Engineer: A loop tryptophan stands out in this site on a quercetin dioxygenase-like cupin family protein from Methylococcales. The binder is an antibody Fv.

The target sequence is MLKIPTTGLITAALSTLFLAGPHTVFAEPKTGFNRTVLLEKKLELPSPSIDTKMIRVEFPPAFKTPWHTHEGPGPRYVVKGTLKVVEGGKTNTYSAGQVFWETGDLMSVENIGDNVAELIIFELAPTK

The starting Fv is VH: EVQLVESGGGLVKPGGSLRLSCAASGFISRNFWEHWVRQTPEKRLEWVATIRVIDNKKYFPDSVKGRFTISRDNAKNSLYLQMNSLRAEDTAVYYCARIKFSKRNRISTLDVVWGQGTTVTVSS VL: DIVMTQTPLSLSVTPGQPASISCKSSQRLADDDPDGPLNWYLQKPGQSPQLLIYYASTRDSGVPDRFSGSGSGTDFTLKISRVEAEDVGVYYCMQIFKNPYTFGGGTKVEIK

Co-folded model of the target and the binder:
């Protein structure tokens, strides 16, 4: 049987006297330490040596990139805002906190939100 | 730079088989899509096989599906096209093709590195 | 697969006259972005195809300004404002939106 308690700040449901009455409170979690895997990917790369880049991109509202590619595949993390991403003929929308994998296909990115969007790009390119 | 050399073309009777090879020299970075493209006597370019290097996913048009197979040998940097149940309409110059990044006016774009081609003739 | 349809199949052009080649895709190659993912190639006799126009409208380095590309969505056009003898060959459009990348059937341009 599930119970949903509330604190004195939350509410109390009694006769008129119980407007702010006590409720059962769950124990608070001890620490804010949390670990969440956002992306896990297995790759076969054509080169034994890999150059890595970490790139920050800021998108003004309504800005749409020209068609382009990146040197290497890798994860992209949306720091803030909402981005419409077209890559390899597929369209997806990503918002803050979301991660997506980019294969290095031809792509375009559009900020469809009202505020500046920010994207972190990790590129995994073969060393020349 | 990257150079591609095709081999294995020749004359074959309908119903026969051929295996084409493509040896690559030089380094090809990123977006490793490796392809076989053919040019018919009517000068039509047709994509006949594609392999995506990152996960070895393979693609074929309906005209060759079930008859052609594509494979790679990473150690030799080589691409292969196995052609079975050949028909007269398979007569063409066959090119291997690789996708490379090319920077044009500070914009990276996809470009195609072409080989010289190898001729396949299917006739009685 | 995305089917690319080129018209006409051939052109016979008086030197100095304009030429126009149409390329239509079986599905949209993005929104109506005038810089869509479509390339134009010229294959001169005895040569491999050479890039002329990329992203629908941008001329490659060294391509004369008599060549221009336009269009978006499903409809794309290559124009040659004044055809010259060195423009003879077969022209191909190629979509680079979605693998497998596909070509139009080609347009042979010759001088009459």
């Amino acid at each position: 049987m599930l119970k949903i308690p509330t604190t004195g700040l939350i509410t109390a449901a009694l006769s008129t006297l119980f407007l702010a009455g006590p409720h059962t409170v769950f124990a608070e979690p001890k620490t804010g330490f949390n670990r969440t895997v956002l992306l896990e990917k297995k790759l076969e790369l054509p080169s034994p040596s890999i150059d890595t880049k970490m790139i920050r991109v800021e998108f003004p509202p309504a800005f749409k990139t020209p068609w382009h590619t990146h040197e290497g595949p890798g994860p992209r993390y949306v720091v803030k805002g909402t981005l419409k991403v077209v890559e390899g003929g597929k369209t997806n929308t990503y918002s803050a906190g979301q991660v997506f994998w980019e294969t290095g296909d031809l792509m375009s990115v559009e900020n469809i939100g009202d505020n500046v969007a920010e994207l972190i790009i990790f590129e995994l390119a073969p060393t020349k | 730079e990257v150079q591609l050399v095709e081999s294995g073309g020749g004359l074959v009777k309908p119903g026969g088989s051929l295996r084409l090879s493509c040896a690559a020299s030089g380094f090809i970075s990123r977006n490793f899509w490796e392809h076989w493209v053919r040019q018919t006597p009517e000068k039509r370019l047709e994509w006949v096989a594609t392999i995506r290097v990152i996960d070895n996913k393979k693609y074929f048009p309906d005209s060759v599906k079930g008859r052609f197979t594509i494979s790679r040998d990473n150690a030799k940097n080589s691409l292969y096209l196995q052609m079975n149940s050949l028909r007269a309409e398979d007569t063409a110059v066959y090119y291997c093709a690789r996708i490379k990044f090319s920077k044009r006016n500070r914009i990276s774009t996809l470009d195609v590195v072409w080989g010289q081609g190898t001729t396949v003739t299917v006739s009685s | 697969d995305i089917v690319m349809t080129q018209t006409p199949l051939s052109l016979s052009v008086t030197p100095g006259q304009p030429a126009s080649i149409s390329c239509k895709s079986s599905q949209r190659l993005a929104d109506d972005d005038p810089d869509g993912p479509l390339n134009w190639y010229l294959q001169k006799p005895g040569q491999s195809p050479q890039l002329l126009i990329y992203y629908a409208s941008t001329r490659d380095s060294g391509v004369p300004d008599r060549f221009s590309g336009s269009g978006s969505g499903t409809d794309f056009t290559l124009k040659i404002s004044r055809v010259e003898a060195e423009d003879v060959g077969v022209y191909y459009c190629m979509q680079i939106f979605k693998n497998p990348y596909t070509f139009g059937g080609g347009t042979k341009v010759e001088i009459k």

Analyst: The structures and binding effects here are plausible, but all are computed, not measured. HC and LC mark the heavy and light chains, each numbered sequentially rather than by an antibody scheme. Each variant is compared with the parent sequence, the best design so far.

Engineer: HC F27 rests against target K128, and HC I54 grazes target L43 and E44. What does HC F27W+I54V do?

Analyst: Predicted binding is about the same, so the parent sequence stays. The tryptophan finds no steady partner, while the valine meets target P73 and forms a backbone hydrogen bond with E44. The loss and gains may cancel.

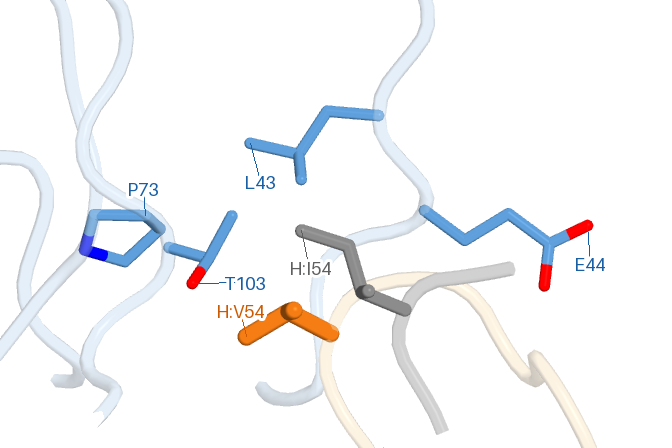
HC I54V near target L43, E44, P73 and T103, with the old side chain gray, the new orange and the target blue. Throughout, dashed lines are the polar contacts of just the one model drawn; only those that persist from model to model count as bonds in the text.

Engineer: And LC Y55N+F97N? Both rings touch target W67. The tyrosine also bonds to its backbone and meets target L106, while the phenylalanine reaches target V86 and G89.

Analyst: The modelled interface deteriorates sharply, and no reliable pose emerges. Small polar amides probably cannot replace the rings' broad nonpolar faces, though the two effects are inseparable here.

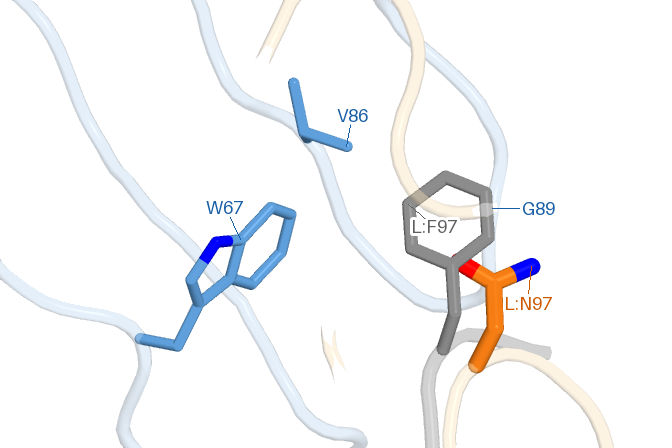
LC F97N beside target W67, V86 and G89.

Engineer: What about LC F97H alone, changing the ring that meets target W67, V86 and G89?

Analyst: Predicted binding is weaker, and the pose is uncertain. Histidine is aromatic but smaller and more polar, which probably suits this hydrophobic patch less.

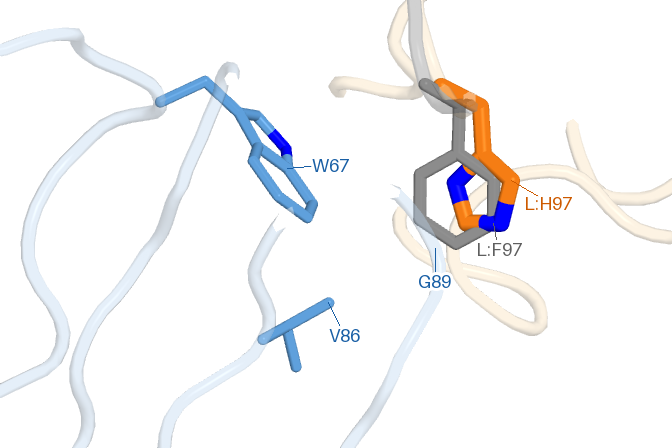
LC F97H beside target W67, V86 and G89.

Engineer: How does HC I54V fare by itself, where isoleucine skims target L43 and E44?

Analyst: The modelled interface holds level, and the mutation is not kept. Valine settles against target L43 and P73, so either branched side chain seems to fit.

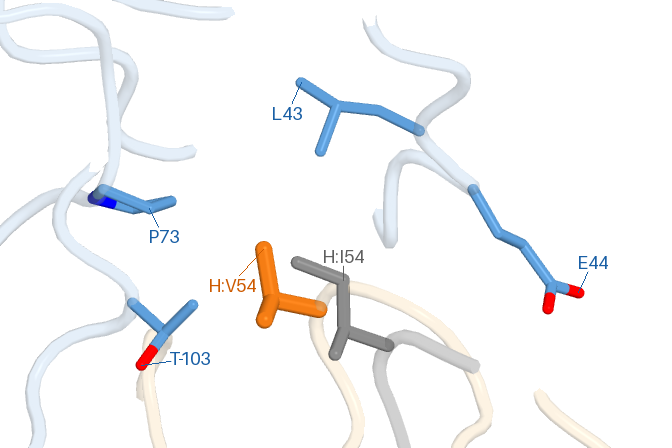
HC I54V among target L43, E44, P73 and T103.

Engineer: Take HC F32V+W33F+I54V. Besides that isoleucine's light contacts, HC F32 brushes target P126 and HC W33 hydrogen-bonds to target D105.

Analyst: Predicted binding is essentially unchanged, and the parent sequence stands. The tryptophan's bond and a salt bridge from LC D33 to target K64 disappear. Perhaps in compensation, HC V54 meets target P73 and LC Y101 bonds to the target L106 backbone.

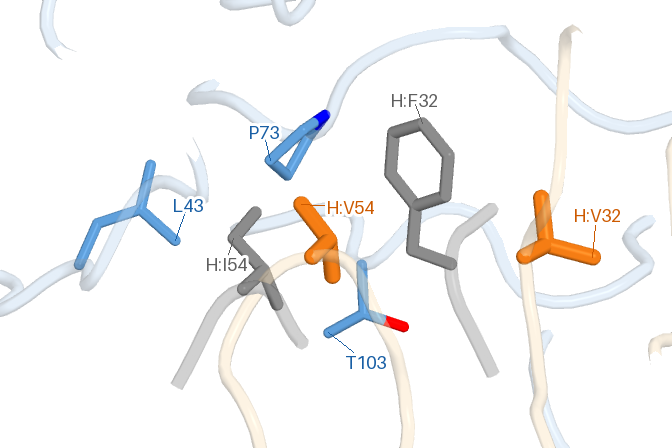
HC F32V+I54V near target L43, P73 and T103, with the old binder overlaid on the new pose.

Engineer: HC N31 has no steady contact with the target. What happens with HC N31G?

Analyst: The modelled interface improves, and this becomes the parent sequence. Glycine makes no contact either, but HC F32 now meets target G104, HC I54 meets target W101, and HC S108 bonds to the target T69 backbone, while some LC contacts lapse. Any benefit seems indirect, perhaps through backbone freedom in this version of the loop.

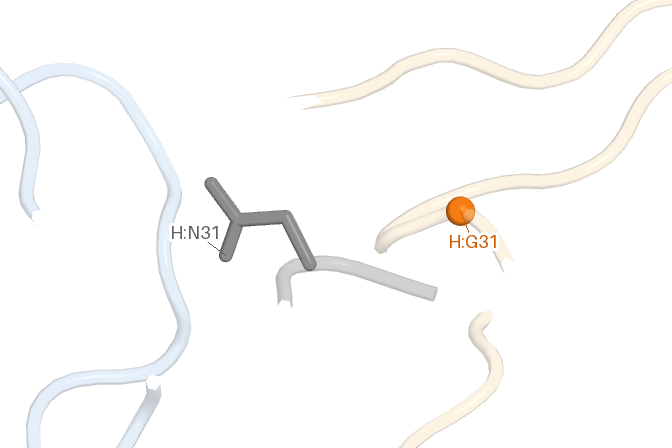
HC N31G, with the old binder overlaid on the new pose and no target residue close enough to draw.

Engineer: Consider HC S108V+T109N with LC I96F. The serine makes that backbone bond, the threonine grazes target T69 and L106, and the isoleucine leans on target L106.

Analyst: Predicted binding is much weaker. The pose shifts, valine trades the bond for contact with target P66 and H68, and HC F101 leaves target H70 and E71. The missing hydroxyl or extra bulk at target L106 could be responsible.

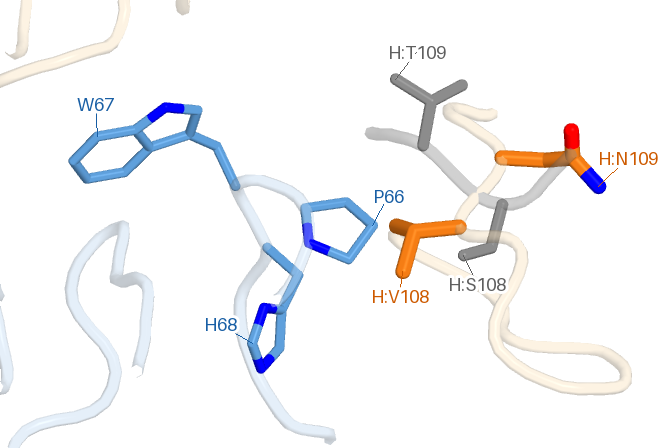
HC S108V+T109N near target P66, W67 and H68, with the old binder overlaid on the new pose.

Engineer: And HC N56Y with LC I96L? The asparagine just reaches target E44, and the isoleucine sits against target L106.

Analyst: The pair is predicted to impair binding. Both positions keep similar contacts, but the HC contacts that arrived with the glycine vanish. Leucine's different branching or tyrosine's size may disturb the fit.

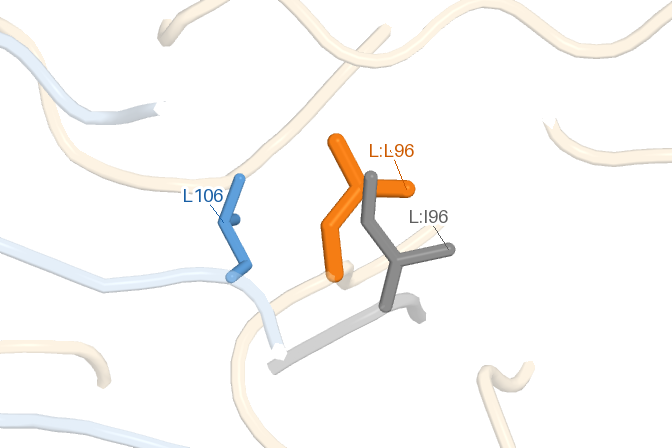
LC I96L beside target L106.

Engineer: What of HC W33I+F101Q with LC P37M? On the target, the tryptophan bonds to D105, the phenylalanine covers T69, H70 and E71, and the proline touches L106.

Analyst: Predicted binding is far weaker, with no dependable pose to inspect. Removing two aromatic rings and a loop-stiffening proline may cost both packing and shape.

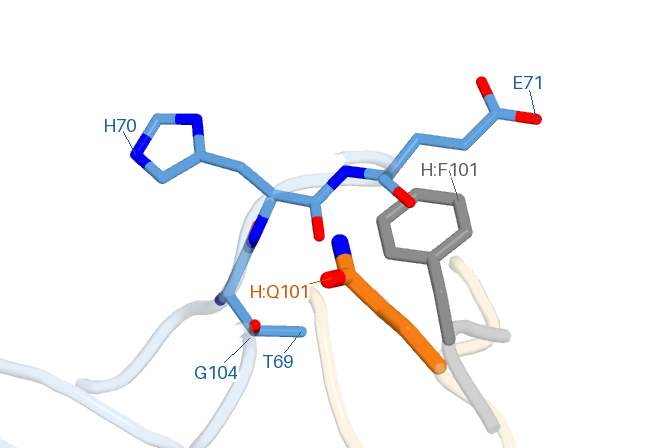
HC F101Q near target T69, H70, E71 and G104, with the variant overlaid on the earlier pose.

Engineer: How about HC N56G with LC I96V, at the faint contact with target E44 and the packing against target L106?

Analyst: The modelled interface deteriorates badly. Glycine has no steady partner, valine still meets target L106, and LC Y101 loses a hydrogen bond to target D105. These small changes do not readily explain so large an effect.

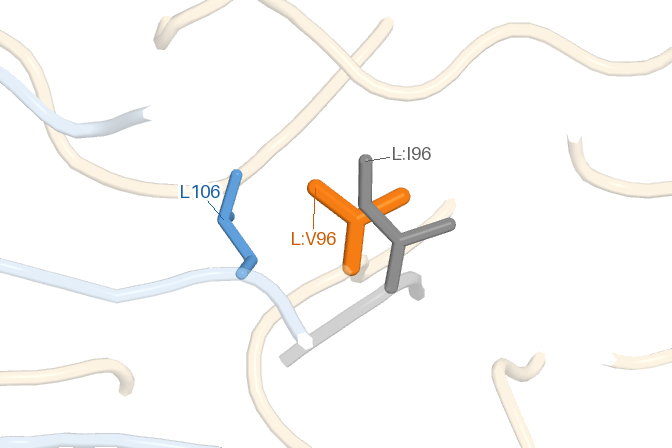
LC I96V beside target L106.

Engineer: HC W33 and LC Y101 both bond to target D105, and HC F101 lies along target T69 to E71. What comes of HC W33Y+F101R with LC Y101N?

Analyst: Predicted binding is weaker. The new tyrosine keeps a bond to target D105 and arginine forms a salt bridge with target E71, but asparagine loses contact. The added charge pair may not repay the lost rings.

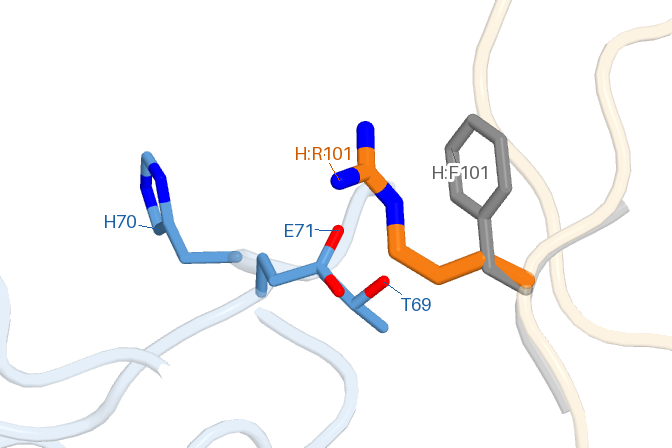
HC F101R near target T69, H70 and E71, with the old binder overlaid on the new pose.

Engineer: And HC K103L with LC A30G? The lysine has no steady target partner, and the alanine touches target W67.

Analyst: This variant is predicted to improve binding and becomes the parent sequence. Leucine makes no steady contact, glycine only brushes target W67, and LC D33 regains its salt bridge with target K64. A more flexible LC loop might help, but neither mutation can take sole credit.

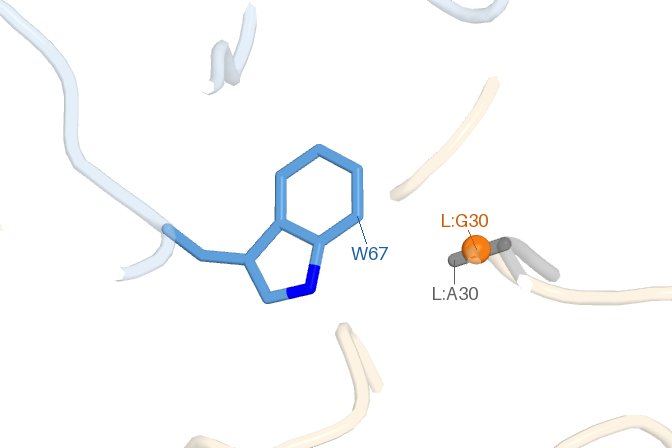
LC A30G beside target W67.

Engineer: Take HC R30N+I54V+L110I. On the target, the arginine currently pairs with E44, the isoleucine touches L43, and the leucine meets T69 and L106.

Analyst: Predicted binding is stronger, so all three carry forward. In a shifted pose, asparagine touches target E71 and bonds to the target P126 backbone, while valine nestles against target P73, A125 and P126. HC I110 loses contact, and HC Y59 bonds to target D105. Valine alone was neutral, so the gain probably needs at least one companion mutation.

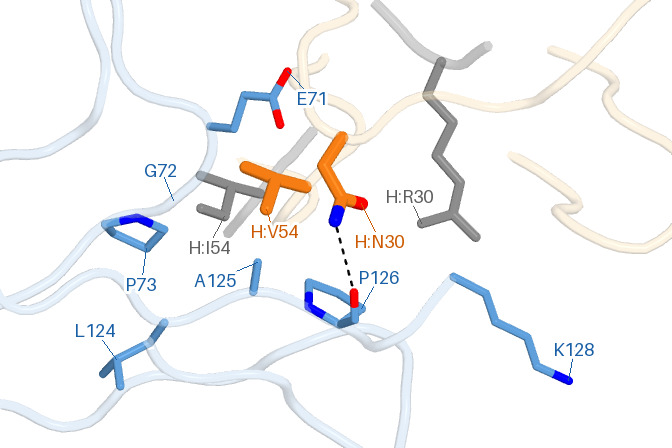
HC R30N+I54V near target E71, P73, A125 and P126, with the old binder overlaid on the new pose.

Engineer: What about HC N30R+R106K with LC Y55L? The asparagine holds target E71 and P126, the arginine lies against target F63, and the tyrosine spans target W67 and L106.

Analyst: The modelled interface deteriorates. HC R30 pairs with target E71 but approaches the positive target K128, lysine leaves target F63, and leucine reaches only target W67. Repulsion and lost packing may both contribute.

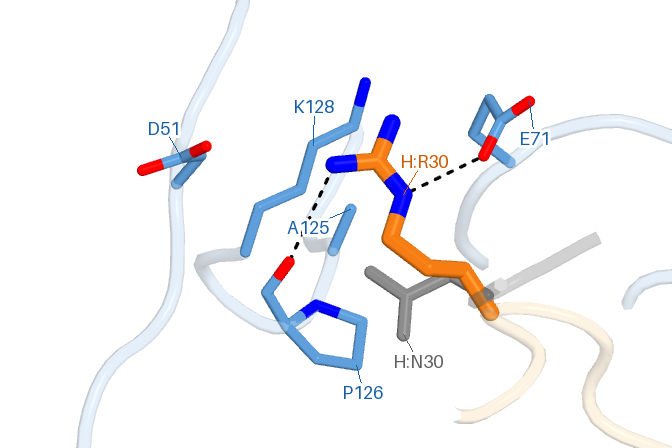
HC N30R among target D51, E71, A125, P126 and K128.

Engineer: HC G31 now grazes target E71. What does reverting it with HC G31N do?

Analyst: Predicted binding hardly moves, and glycine stays. Asparagine rests against target E71, which suggests that glycine's earlier advantage depends on the surrounding sequence or pose.

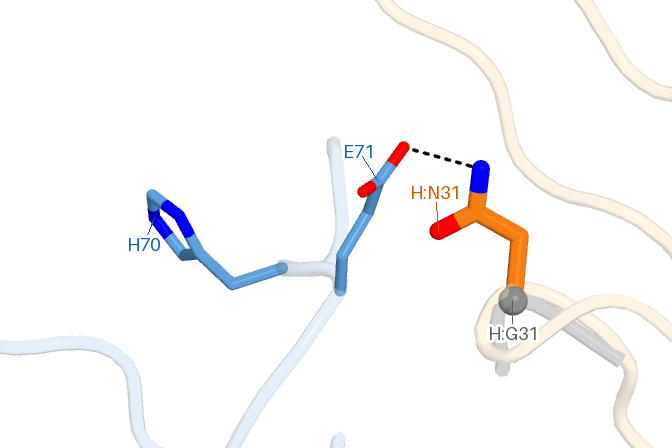
HC G31N beside target H70 and E71.

Engineer: And LC F97N alone, replacing the ring against target W67, V86 and G89?

Analyst: It is predicted to impair binding severely. The backbone hydrogen bond with target G89 survives, but the ring's packing is gone. As with histidine, this points to a need for a large nonpolar face.

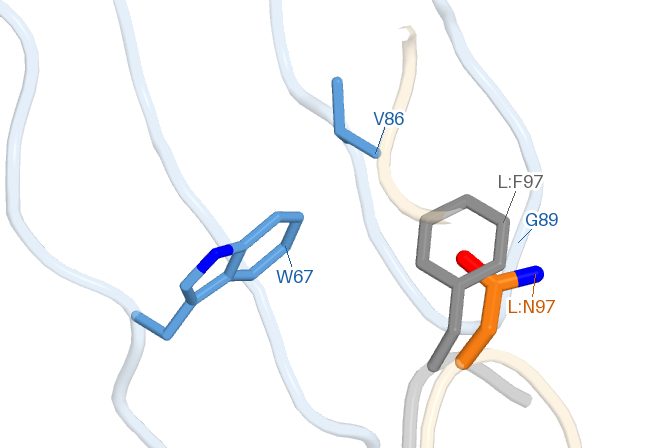
LC F97N beside target W67, V86 and G89.

Engineer: LC D33 pairs with target K64, and LC Y55 covers target W67 and L106. How does LC D33S+Y55M fare?

Analyst: Predicted binding is much weaker. Uncharged serine merely skims target K64, and methionine keeps target W67 but misses L106. Either the lost salt bridge or the lost ring could account for it.

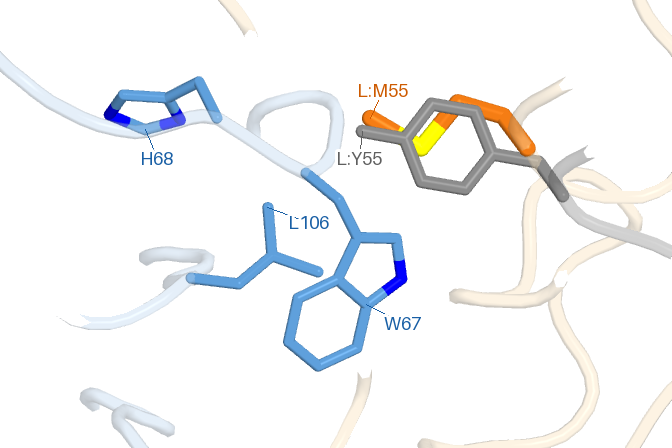
LC Y55M near target W67, H68 and L106.

Engineer: Which design ranks highest overall?

Analyst: The one carrying HC R30N+N31G+I54V+K103L+L110I and LC A30G. Its predicted binding is far stronger than the start's, and its interface is modelled with confidence.

Its sequence is VH: EVQLVESGGGLVKPGGSLRLSCAASGFISNGFWEHWVRQTPEKRLEWVATIRVVDNKKYFPDSVKGRFTISRDNAKNSLYLQMNSLRAEDTAVYYCARIKFSLRNRISTIDVVWGQGTTVTVSS VL: DIVMTQTPLSLSVTPGQPASISCKSSQRLGDDDPDGPLNWYLQKPGQSPQLLIYYASTRDSGVPDRFSGSGSGTDFTLKISRVEAEDVGVYYCMQIFKNPYTFGGGTKVEIK

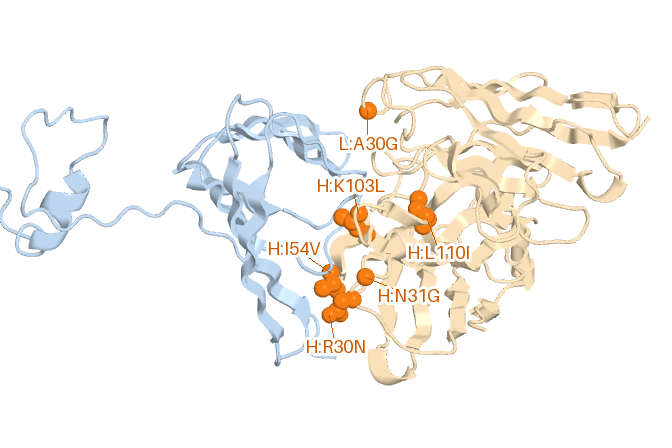
The whole final complex, with the target pale blue, the binder pale orange and side chains that differ from the start as orange spheres.

Engineer: What does this target want from a binder?

Analyst: The predictions favor nonpolar cover around target W67 and L106. The clearest case is LC F97, where either polar replacement alone weakens predicted binding. Aromatic LC Y55 and branched LC I96 also look preferred, although they only change alongside other positions.

Around that core, the favored model sets acidic LC D31 and D33 against target K64, HC K57 and Y59 against target D105, and the HC F101 ring on target T69 and L106. Small polar HC S108 and N30 bond to the target backbone, and compact HC V54 fits beside target P73.

The predictions argue against polar residues at LC 97 and, more tentatively, against removing the rings at LC 55 and HC 101, neutralizing LC D33, or placing positive charge near target K128.